Sequence changes in a minibinder against NAD(+) synthetase

The target is an archaeal NH(3)-dependent NAD(+) synthetase.

Target sequence: MRKLDYDQITMRIQDWIREYVANADAEGVVVGLSGGIDSAVISTLCVNAIGKEHVVGLGLPCLSLHQDLNDGKLVADQLGIEFIVFDLSSVYEEFLKITSDQIDSNIIAKANIKARLRMLTNYFVCQSKGKFIVGGTGNRTELAIGYFTKYGDLGIIDEFLH

Starting binder sequence: SMVRRIAERLGIPESEVQDAKDEFERDFGRPLTEREYRVLAVAMYLMKLFSENGILTPDMREKVMNLARRFMQ

The two are predicted to dock like this:
């Protein structure tokens, strides 16, 4: 009977993170810690792959629940990584204020701009700290996590049927 | 049993798998299906990963359970 593939998938994802960081000649990875499961998985895999001293967590509230920031901080504290907080709420509100006279908005557009402000902040921090790269969005780390959540479920199905 | 198989394959206490199973069955008012046992196995692995890395708090466990509920329904 085969061992479940999750340990192998986890190790493969961690290898991809190591390769990605090495190929970019990067010093480390910046990860948003939203308090959700996805950010907890990504940050854990990054720490296991490249070590806690090479991972920086960002708390990026944008009119968000205080609980979400606290949950992100708890993950960072337990993983032993640097945690930096930038409250983007006033920037977001000013952006909407500036644009509201010319453009009517909607719930989808407002949600998307929050994501864009967070990504902007991730890139700014990466470049400000030197050779850091963004983890968990628009790169091999994001593809690897998607692989884990989707193909890991398929791998478990295969293991249980055979 | 499926609970025992999951526990053995993941190397975790059978009681932890049973507790999670019982919570879902209590919530749904019915036994888990074969597919839902596969979702349970994913949930238990995530909990194991978080526990090994010191981040499996009661709140995080609840978040994993809620994620599993969404995939089961």
């Amino acid at each position: 009977m085969r061992k479940l593939d999750y340990d192998q998938i986890t190790m493969r994802i961690q290898d991809w993170i190591r390769e990605y960081v090495a190929n970019a000649d990067a010093e480390g990875v910046v990860v948003g810690l939203s308090g959700g499961i996805d950010s907890a998985v990504i940050s854990t895999l990054c720490v296991n792959a490249i070590g806690k001293e090479h991972v920086v967590g960002l708390g990026l509230p944008c009119l968000s629940l205080h609980q979400d920031l606290n949950d992100g901080k708890l993950v960072a504290d337990q993983l032993g990584i640097e945690f930096i907080v930038f409250d983007l709420s006033s920037v977001y509100e000013e952006f909407l204020k500036i644009t509201s006279d010319q453009i009517d908005s909607n719930i989808i557009a407002k949600a998307n701009i929050k994501a864009r402000l967070r990504m902007l902040t991730n890139y700014f921090v990466c470049q400000s700290k030197g050779k850091f790269i963004v983890g968990g969005t628009g790169n091999r780390t994001e593809l690897a996590i998607g692989y884990f959540t989707k193909y890991g479920d398929l791998g478990i199905i295969d293991e249980f049927l055979h | 049993s499926m609970v025992r198989r999951i526990a053995e394959r993941l190397g975790i206490p059978e009681s932890e798998v049973q507790d999670a199973k019982d919570e879902f069955e209590r919530d749904f008012g019915r036994p888990l299906t074969e597919r839902e046992y596969r979702v349970l196995a994913v949930a238990m692995y995530l909990m194991k990963l978080f526990s090994e890395n010191g981040i499996l708090t009661p709140d995080m466990r609840e978040k994993v359970m809620n994620l599993a509920r969404r995939f089961m329904q």

All structures and outcomes here are computed by a prediction model rather than measured, and real binding may differ.

What happens if the binder takes F50I and N53Q in helix 3, along with I55W in the following loop? Computed binding goes down sharply. Originally, the binder's Phe50 rests on the target's Ile37, Ala40 and Val41, its Asn53 on target Thr44, and its Ile55 on target Val75, Gln78 and Leu79. The variant cannot be placed reliably, and no single mutation can be blamed.

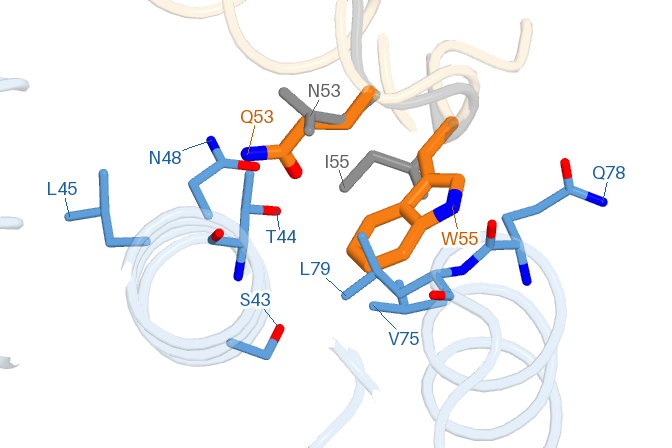
I55W and N53Q, overlaid on the earlier pose near target Thr44, Val75, Gln78 and Leu79, with old side chains gray, new ones orange and target residues blue. Dashes in these pictures mark polar contacts in a single prediction; some don't hold up in repeat predictions, and the text doesn't count them.

What about N53A alone? It is a predicted loss. Alanine lacks the amide group of the asparagine that lies against target Thr44, which may matter, but the new pose is too uncertain to tell.

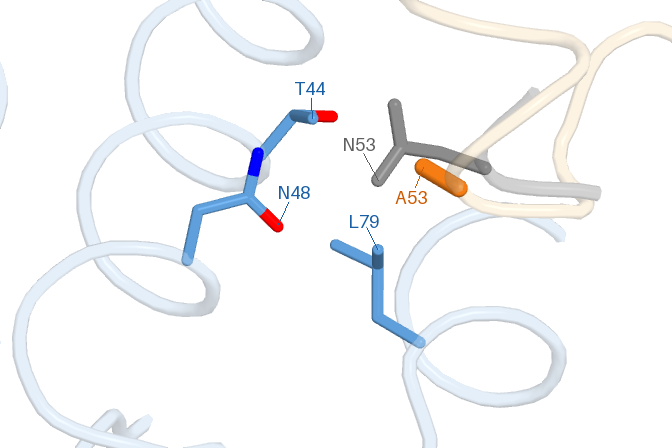
N53A beside target Thr44, Asn48 and Leu79.

How does R38W, earlier in helix 3, fare? Predicted affinity falls, so the starting sequence remains the working design. The binder's Arg38 only grazes target Asp153. Losing a positive charge near that acid might hurt, though there is no dependable pose to check this against.

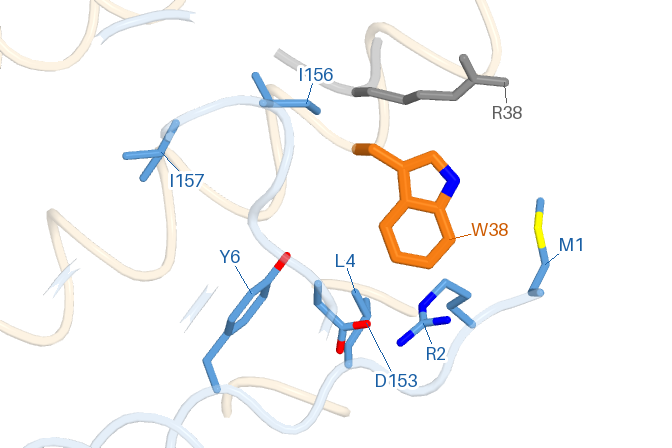
R38W near target Tyr6, Asp153 and Ile156.

What does F71H do in helix 4? Computed binding goes up, and this becomes the working design. The binder's Phe71 has no stable partner on the target, while the more polar histidine brushes target Asp153 in a shifted pose. So faint a contact does not explain the gain.

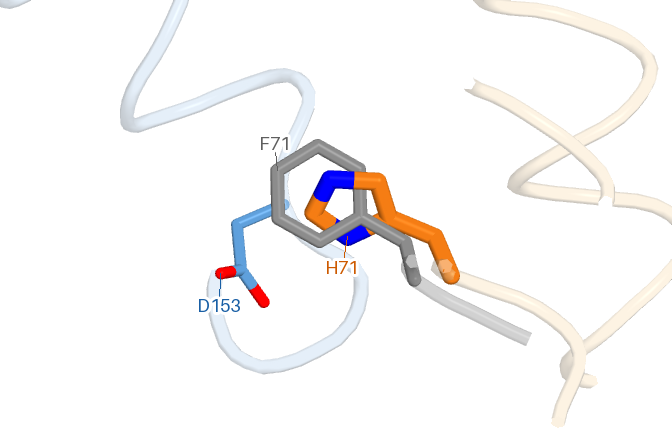
F71H beside target Asp153.

And if D59R reverses a charge in helix 4? The result is a large predicted gain, and the mutation is kept. The binder's Asp59 sits close to target Asp71, negative against negative. Arginine instead forms a salt bridge with that acid and leans on target Gln67. The pose adjusts, and binder Arg9 loses a hydrogen bond to the backbone of target Leu4, but turning repulsion into attraction probably outweighs that cost.

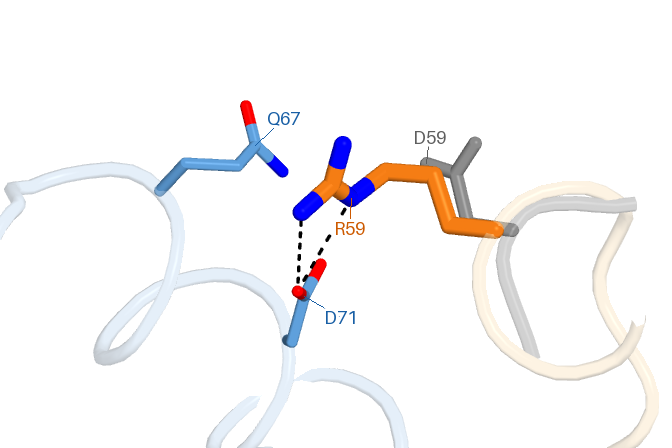
D59R with target Gln67 and Asp71.

What comes of combining R59I, K63V and A68Y in the same helix? Predicted affinity falls steeply. The binder's Arg59 and Lys63 both pair with target Asp71, and the lysine also touches target Ile37 and hydrogen bonds to the backbone of target Gly35. In the variant's different pose, the isoleucine meets target Gln78, the valine meets target Asp71 and Leu74, and the tyrosine finds no lasting partner. Losing the salt bridges is a likely cause, although the mutations are not separated.

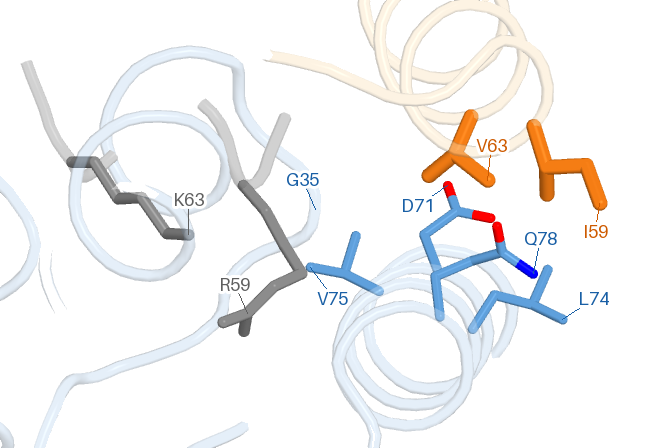
K63V and R59I near target Gly35, Asp71, Leu74 and Gln78, with the old binder overlaid on the new pose.

Does V42I in helix 3 make a difference? Computed binding stays about level, and valine is retained. It reaches the target's Tyr6, Ile156 and Phe160, whereas isoleucine, despite its extra carbon, keeps only the tyrosine contact.

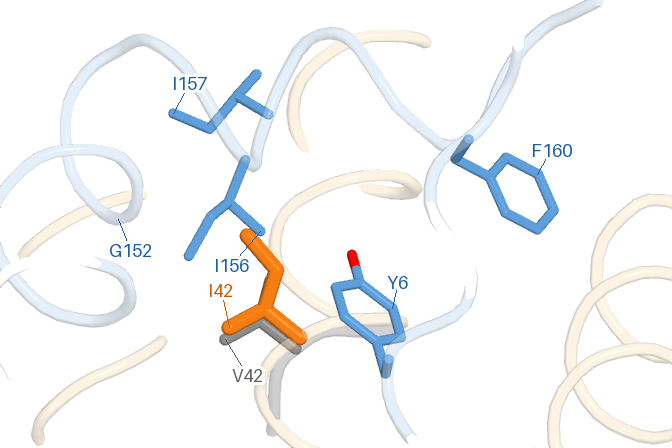
V42I among target Tyr6, Ile156 and Phe160.

How about M60L in helix 4? The prediction hardly moves, so methionine stays. It only skims the target around Ile37 and Ala40, and leucine settles more firmly on both. However, the pose shifts and binder Leu10 leaves target Tyr6, perhaps offsetting the closer fit.

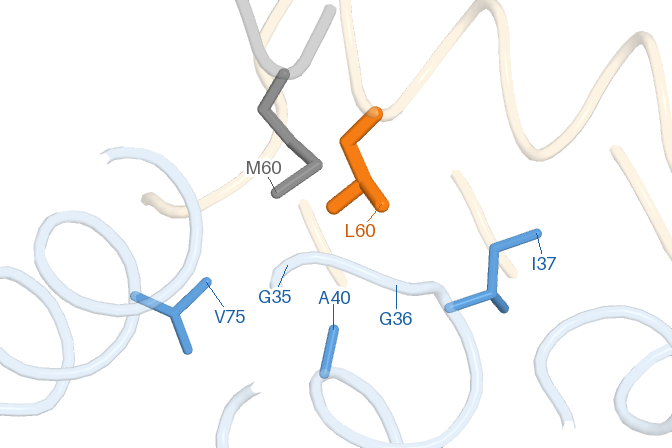
M60L near target Gly36, Ile37 and Ala40.

What if R70A shortens a side chain in helix 4? It is expected neither to help nor to hurt, and is set aside. Neither side chain holds on to the target. New contacts elsewhere, from binder Arg38 and Ala41 to target Leu161 and Phe160 respectively, bring no evident benefit.

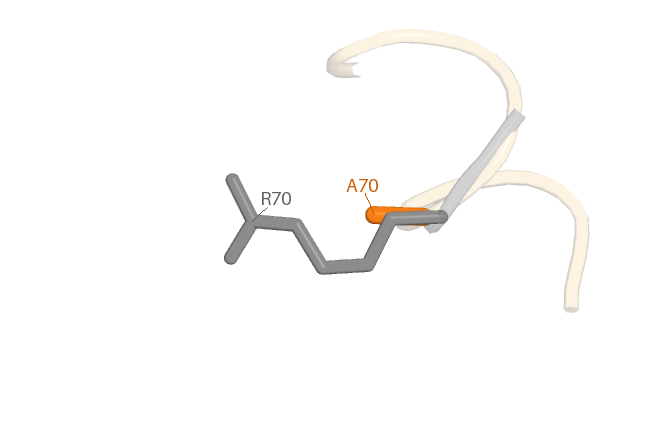
R70A, with the old binder overlaid on the new pose and no target residue near enough to draw.

What follows from Y45I in helix 3? Predicted affinity is essentially unchanged, and tyrosine stays. The binder's Tyr45 hydrogen bonds to the target's Asp7, Thr10 and Tyr6 backbone. Isoleucine gives up these bonds and lies against target Tyr6 and Phe160. As the pose shifts, binder Lys48 loses its salt bridge to target Asp7 while binder Arg38 gains one to target Asp158, so the rearrangement may compensate.

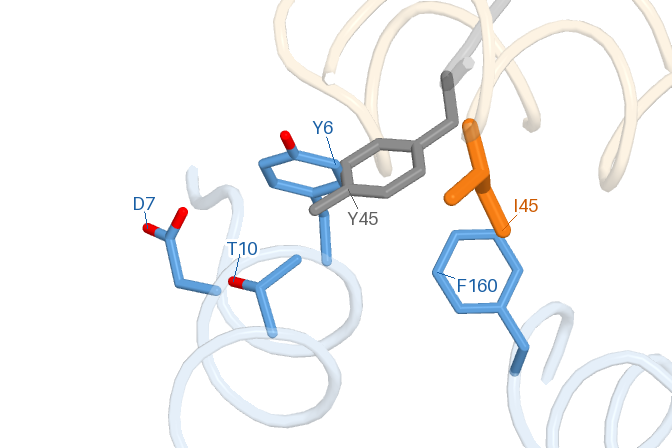
Y45I with target Tyr6, Asp7, Thr10 and Phe160.

How does a charge reversal in helix 1, R9E, turn out? There is no real predicted change, and it is not adopted. The binder's Arg9 lightly touches target Lys3 and Leu4. Glutamate rests against that lysine but forms no salt bridge, which suggests that charge matters little here.

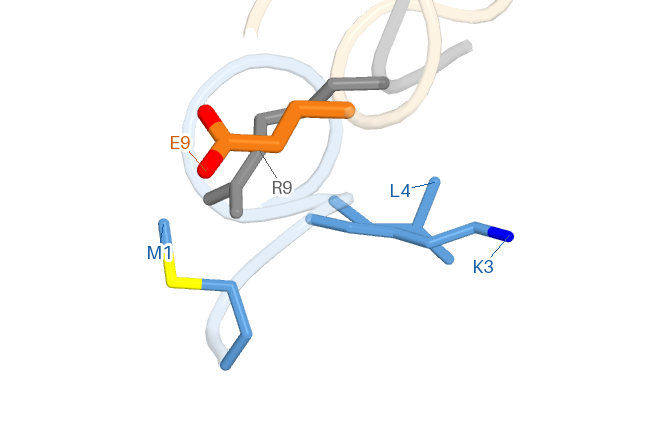
R9E beside target Met1, Lys3 and Leu4.

Back in helix 3, what does N53L bring? It brings a large predicted loss. Leucine keeps asparagine's contact with target Thr44 and adds target Leu79, so the contacts do not account for the drop. A design that touches more of the target need not fare better.

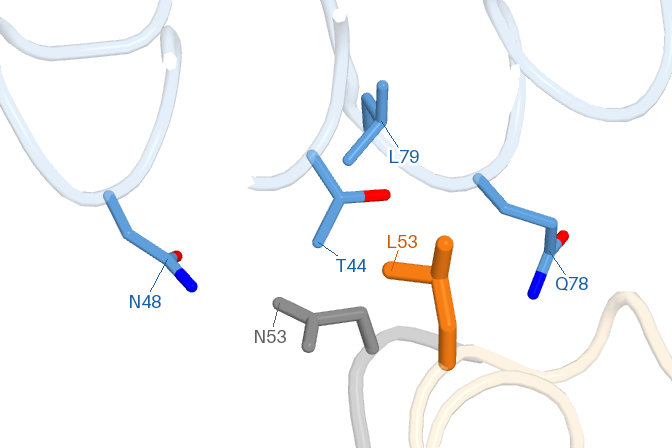
N53L near target Thr44, Asn48 and Leu79.

Where does H71M in helix 4 lead? Computed binding holds steady, and histidine remains. In the working design, the binder's His71 no longer has a consistent target contact, and methionine makes none either.

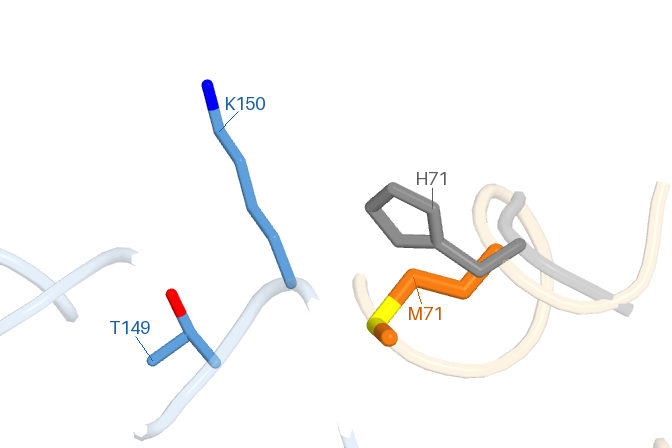
H71M near target Thr149 and Lys150, with the old binder overlaid on the new pose.

What is the effect of V64F, also in helix 4? It is expected to hurt badly. Valine and phenylalanine both sit against target Ile37, but with the ring the pose shifts and binder Lys48 loses its salt bridge to target Asp7. The site probably lacks room for so bulky a side chain.

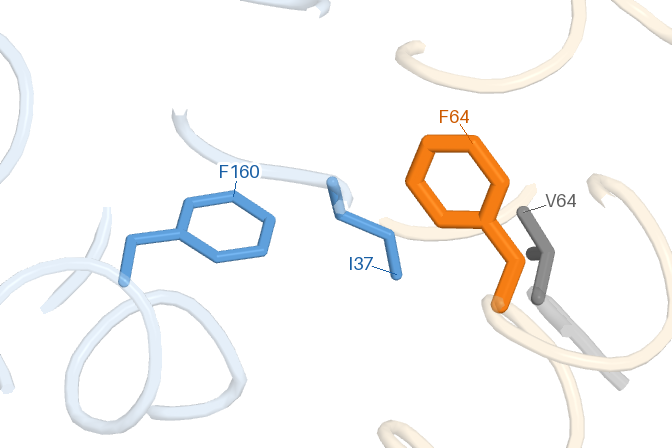
V64F with target Ile37 and Phe160.

How does R59N compare with the working design? Predicted affinity falls. Asparagine still hydrogen bonds to target Asp71, but the arginine's salt bridge and its contact with target Gln67 are gone. This suggests that the long, positive side chain contributes something beyond relieving the original repulsion.

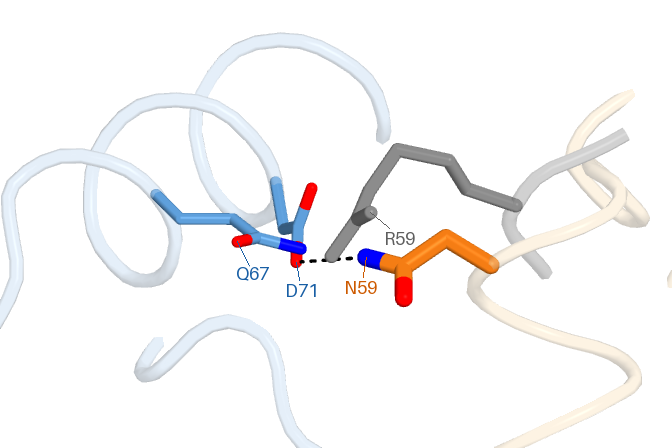
R59N with target Gln67 and Asp71.

What if A41L and V42E in helix 3 come together with L67R in helix 4? Predicted affinity rises, and all three enter the working design. The binder's Leu41 presses on target Tyr6, which alanine scarcely reached. Its Glu42 keeps valine's contact with that tyrosine but lets go of target Ile156 and Phe160. Its Arg67 lies on target Ile37, as leucine did, and adds a salt bridge to target Asp38. The new charge pair and closer packing are both plausible contributors, but neither is tested alone.

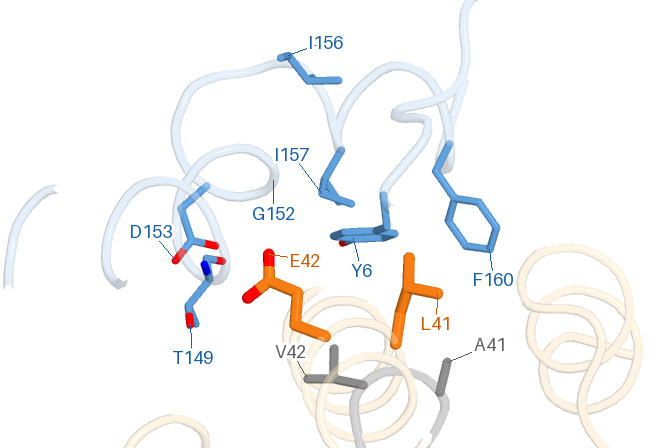
V42E and A41L near target Tyr6, Ile156 and Phe160.

Does a larger ring, Y45W, change things? Computed binding is much the same, so tyrosine is retained. Tryptophan keeps the hydrogen bond to target Thr10 and reaches target Ile13, Val41 and Ile157. Meanwhile the pose moves, binder Leu41 and Glu42 leave target Tyr6, and the bonds to target Asp7 disappear. These changes may cancel out.

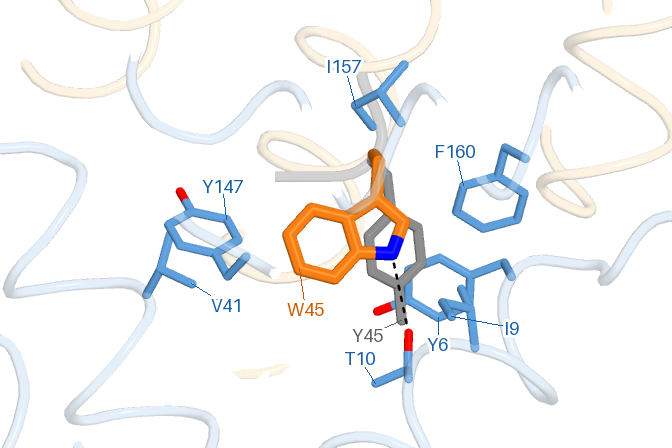
Y45W among target Tyr6, Thr10, Val41 and Ile157.

What about I55F in the loop? It gives neither a predicted gain nor a loss, and is left out. Phenylalanine adds target Ala40 and Leu74 to isoleucine's partners. In a possible trade-off, binder Asn53 moves from target Thr44 to Leu79, and binder Tyr45 loses its hydrogen bond to the target backbone.

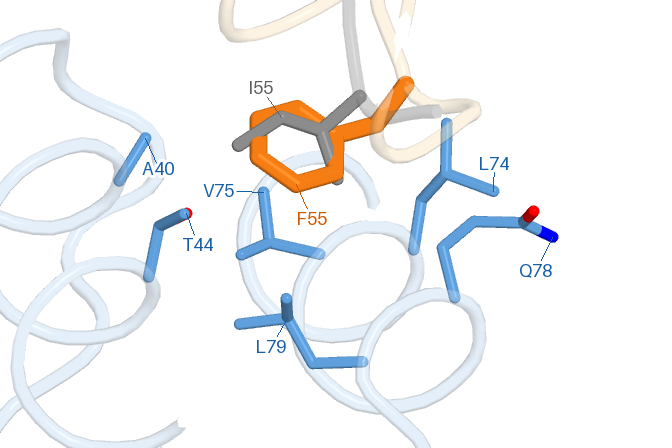
I55F near target Ala40, Leu74, Val75, Gln78 and Leu79.

How do Y45M, L46F and N53A act together in helix 3? Predicted affinity stays about where it was, and the working design stands. In a shifted pose, methionine keeps contact with target Tyr6 and Phe148 without tyrosine's hydrogen bonds. Phenylalanine settles on target Ile37, Val41 and Phe148, which leucine only brushed, while alanine hardly reaches target Thr44. N53A alone was a predicted loss earlier, so other changes may be making up for it.

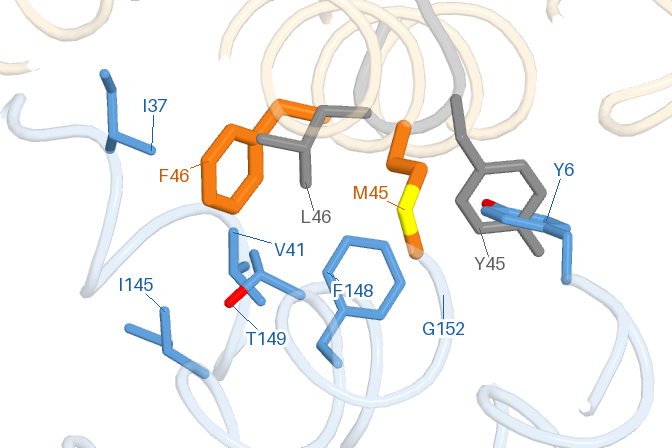
Y45M and L46F near target Tyr6, Ile37, Val41 and Phe148.

The best design overall carries A41L, V42E, D59R, L67R and F71H. Its computed binding is far above that of the start, and its interface is predicted with confidence.

Final binder sequence: SMVRRIAERLGIPESEVQDAKDEFERDFGRPLTEREYRVLLEAMYLMKLFSENGILTPRMREKVMNRARRHMQ

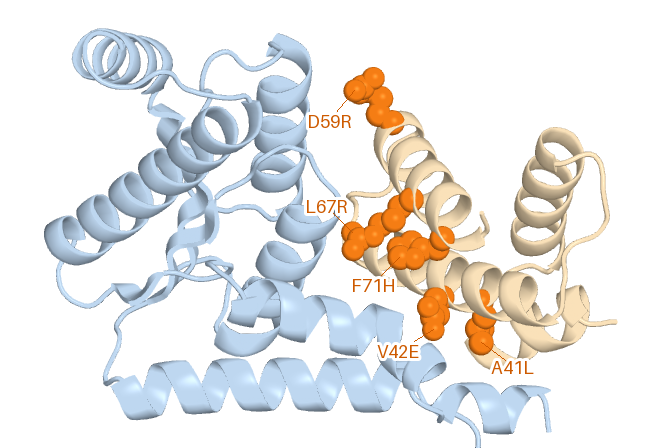
The final complex, with the target pale blue, the binder pale orange and side chains that differ from the start as orange spheres.

So what does this target want from a binder? Most clearly, the predictions favor long, positive side chains on helix 4: binder Arg59 and Lys63 facing target Asp71, and binder Arg67 facing target Asp38. Of these, only Arg59 is supported by single mutations. Beside the charges, the favored design covers target Ile37 with its hydrophobic Phe50, Met60 and Val64, and target Val75 and Leu79 with its Ile55. The binder's Leu49 and Asn53 meet target Thr44, while its Leu41, Glu42, Tyr45 and Lys48 gather around target Tyr6 and Asp7.

The predictions tolerate other hydrophobic side chains at binder positions 45, 55 and 60, with no clear gain. They argue against an acidic or neutral residue at 59, a bulky ring at 64, tryptophan at 38, leucine or a lone alanine substitution at 53, and the combination of F50I, N53Q and I55W.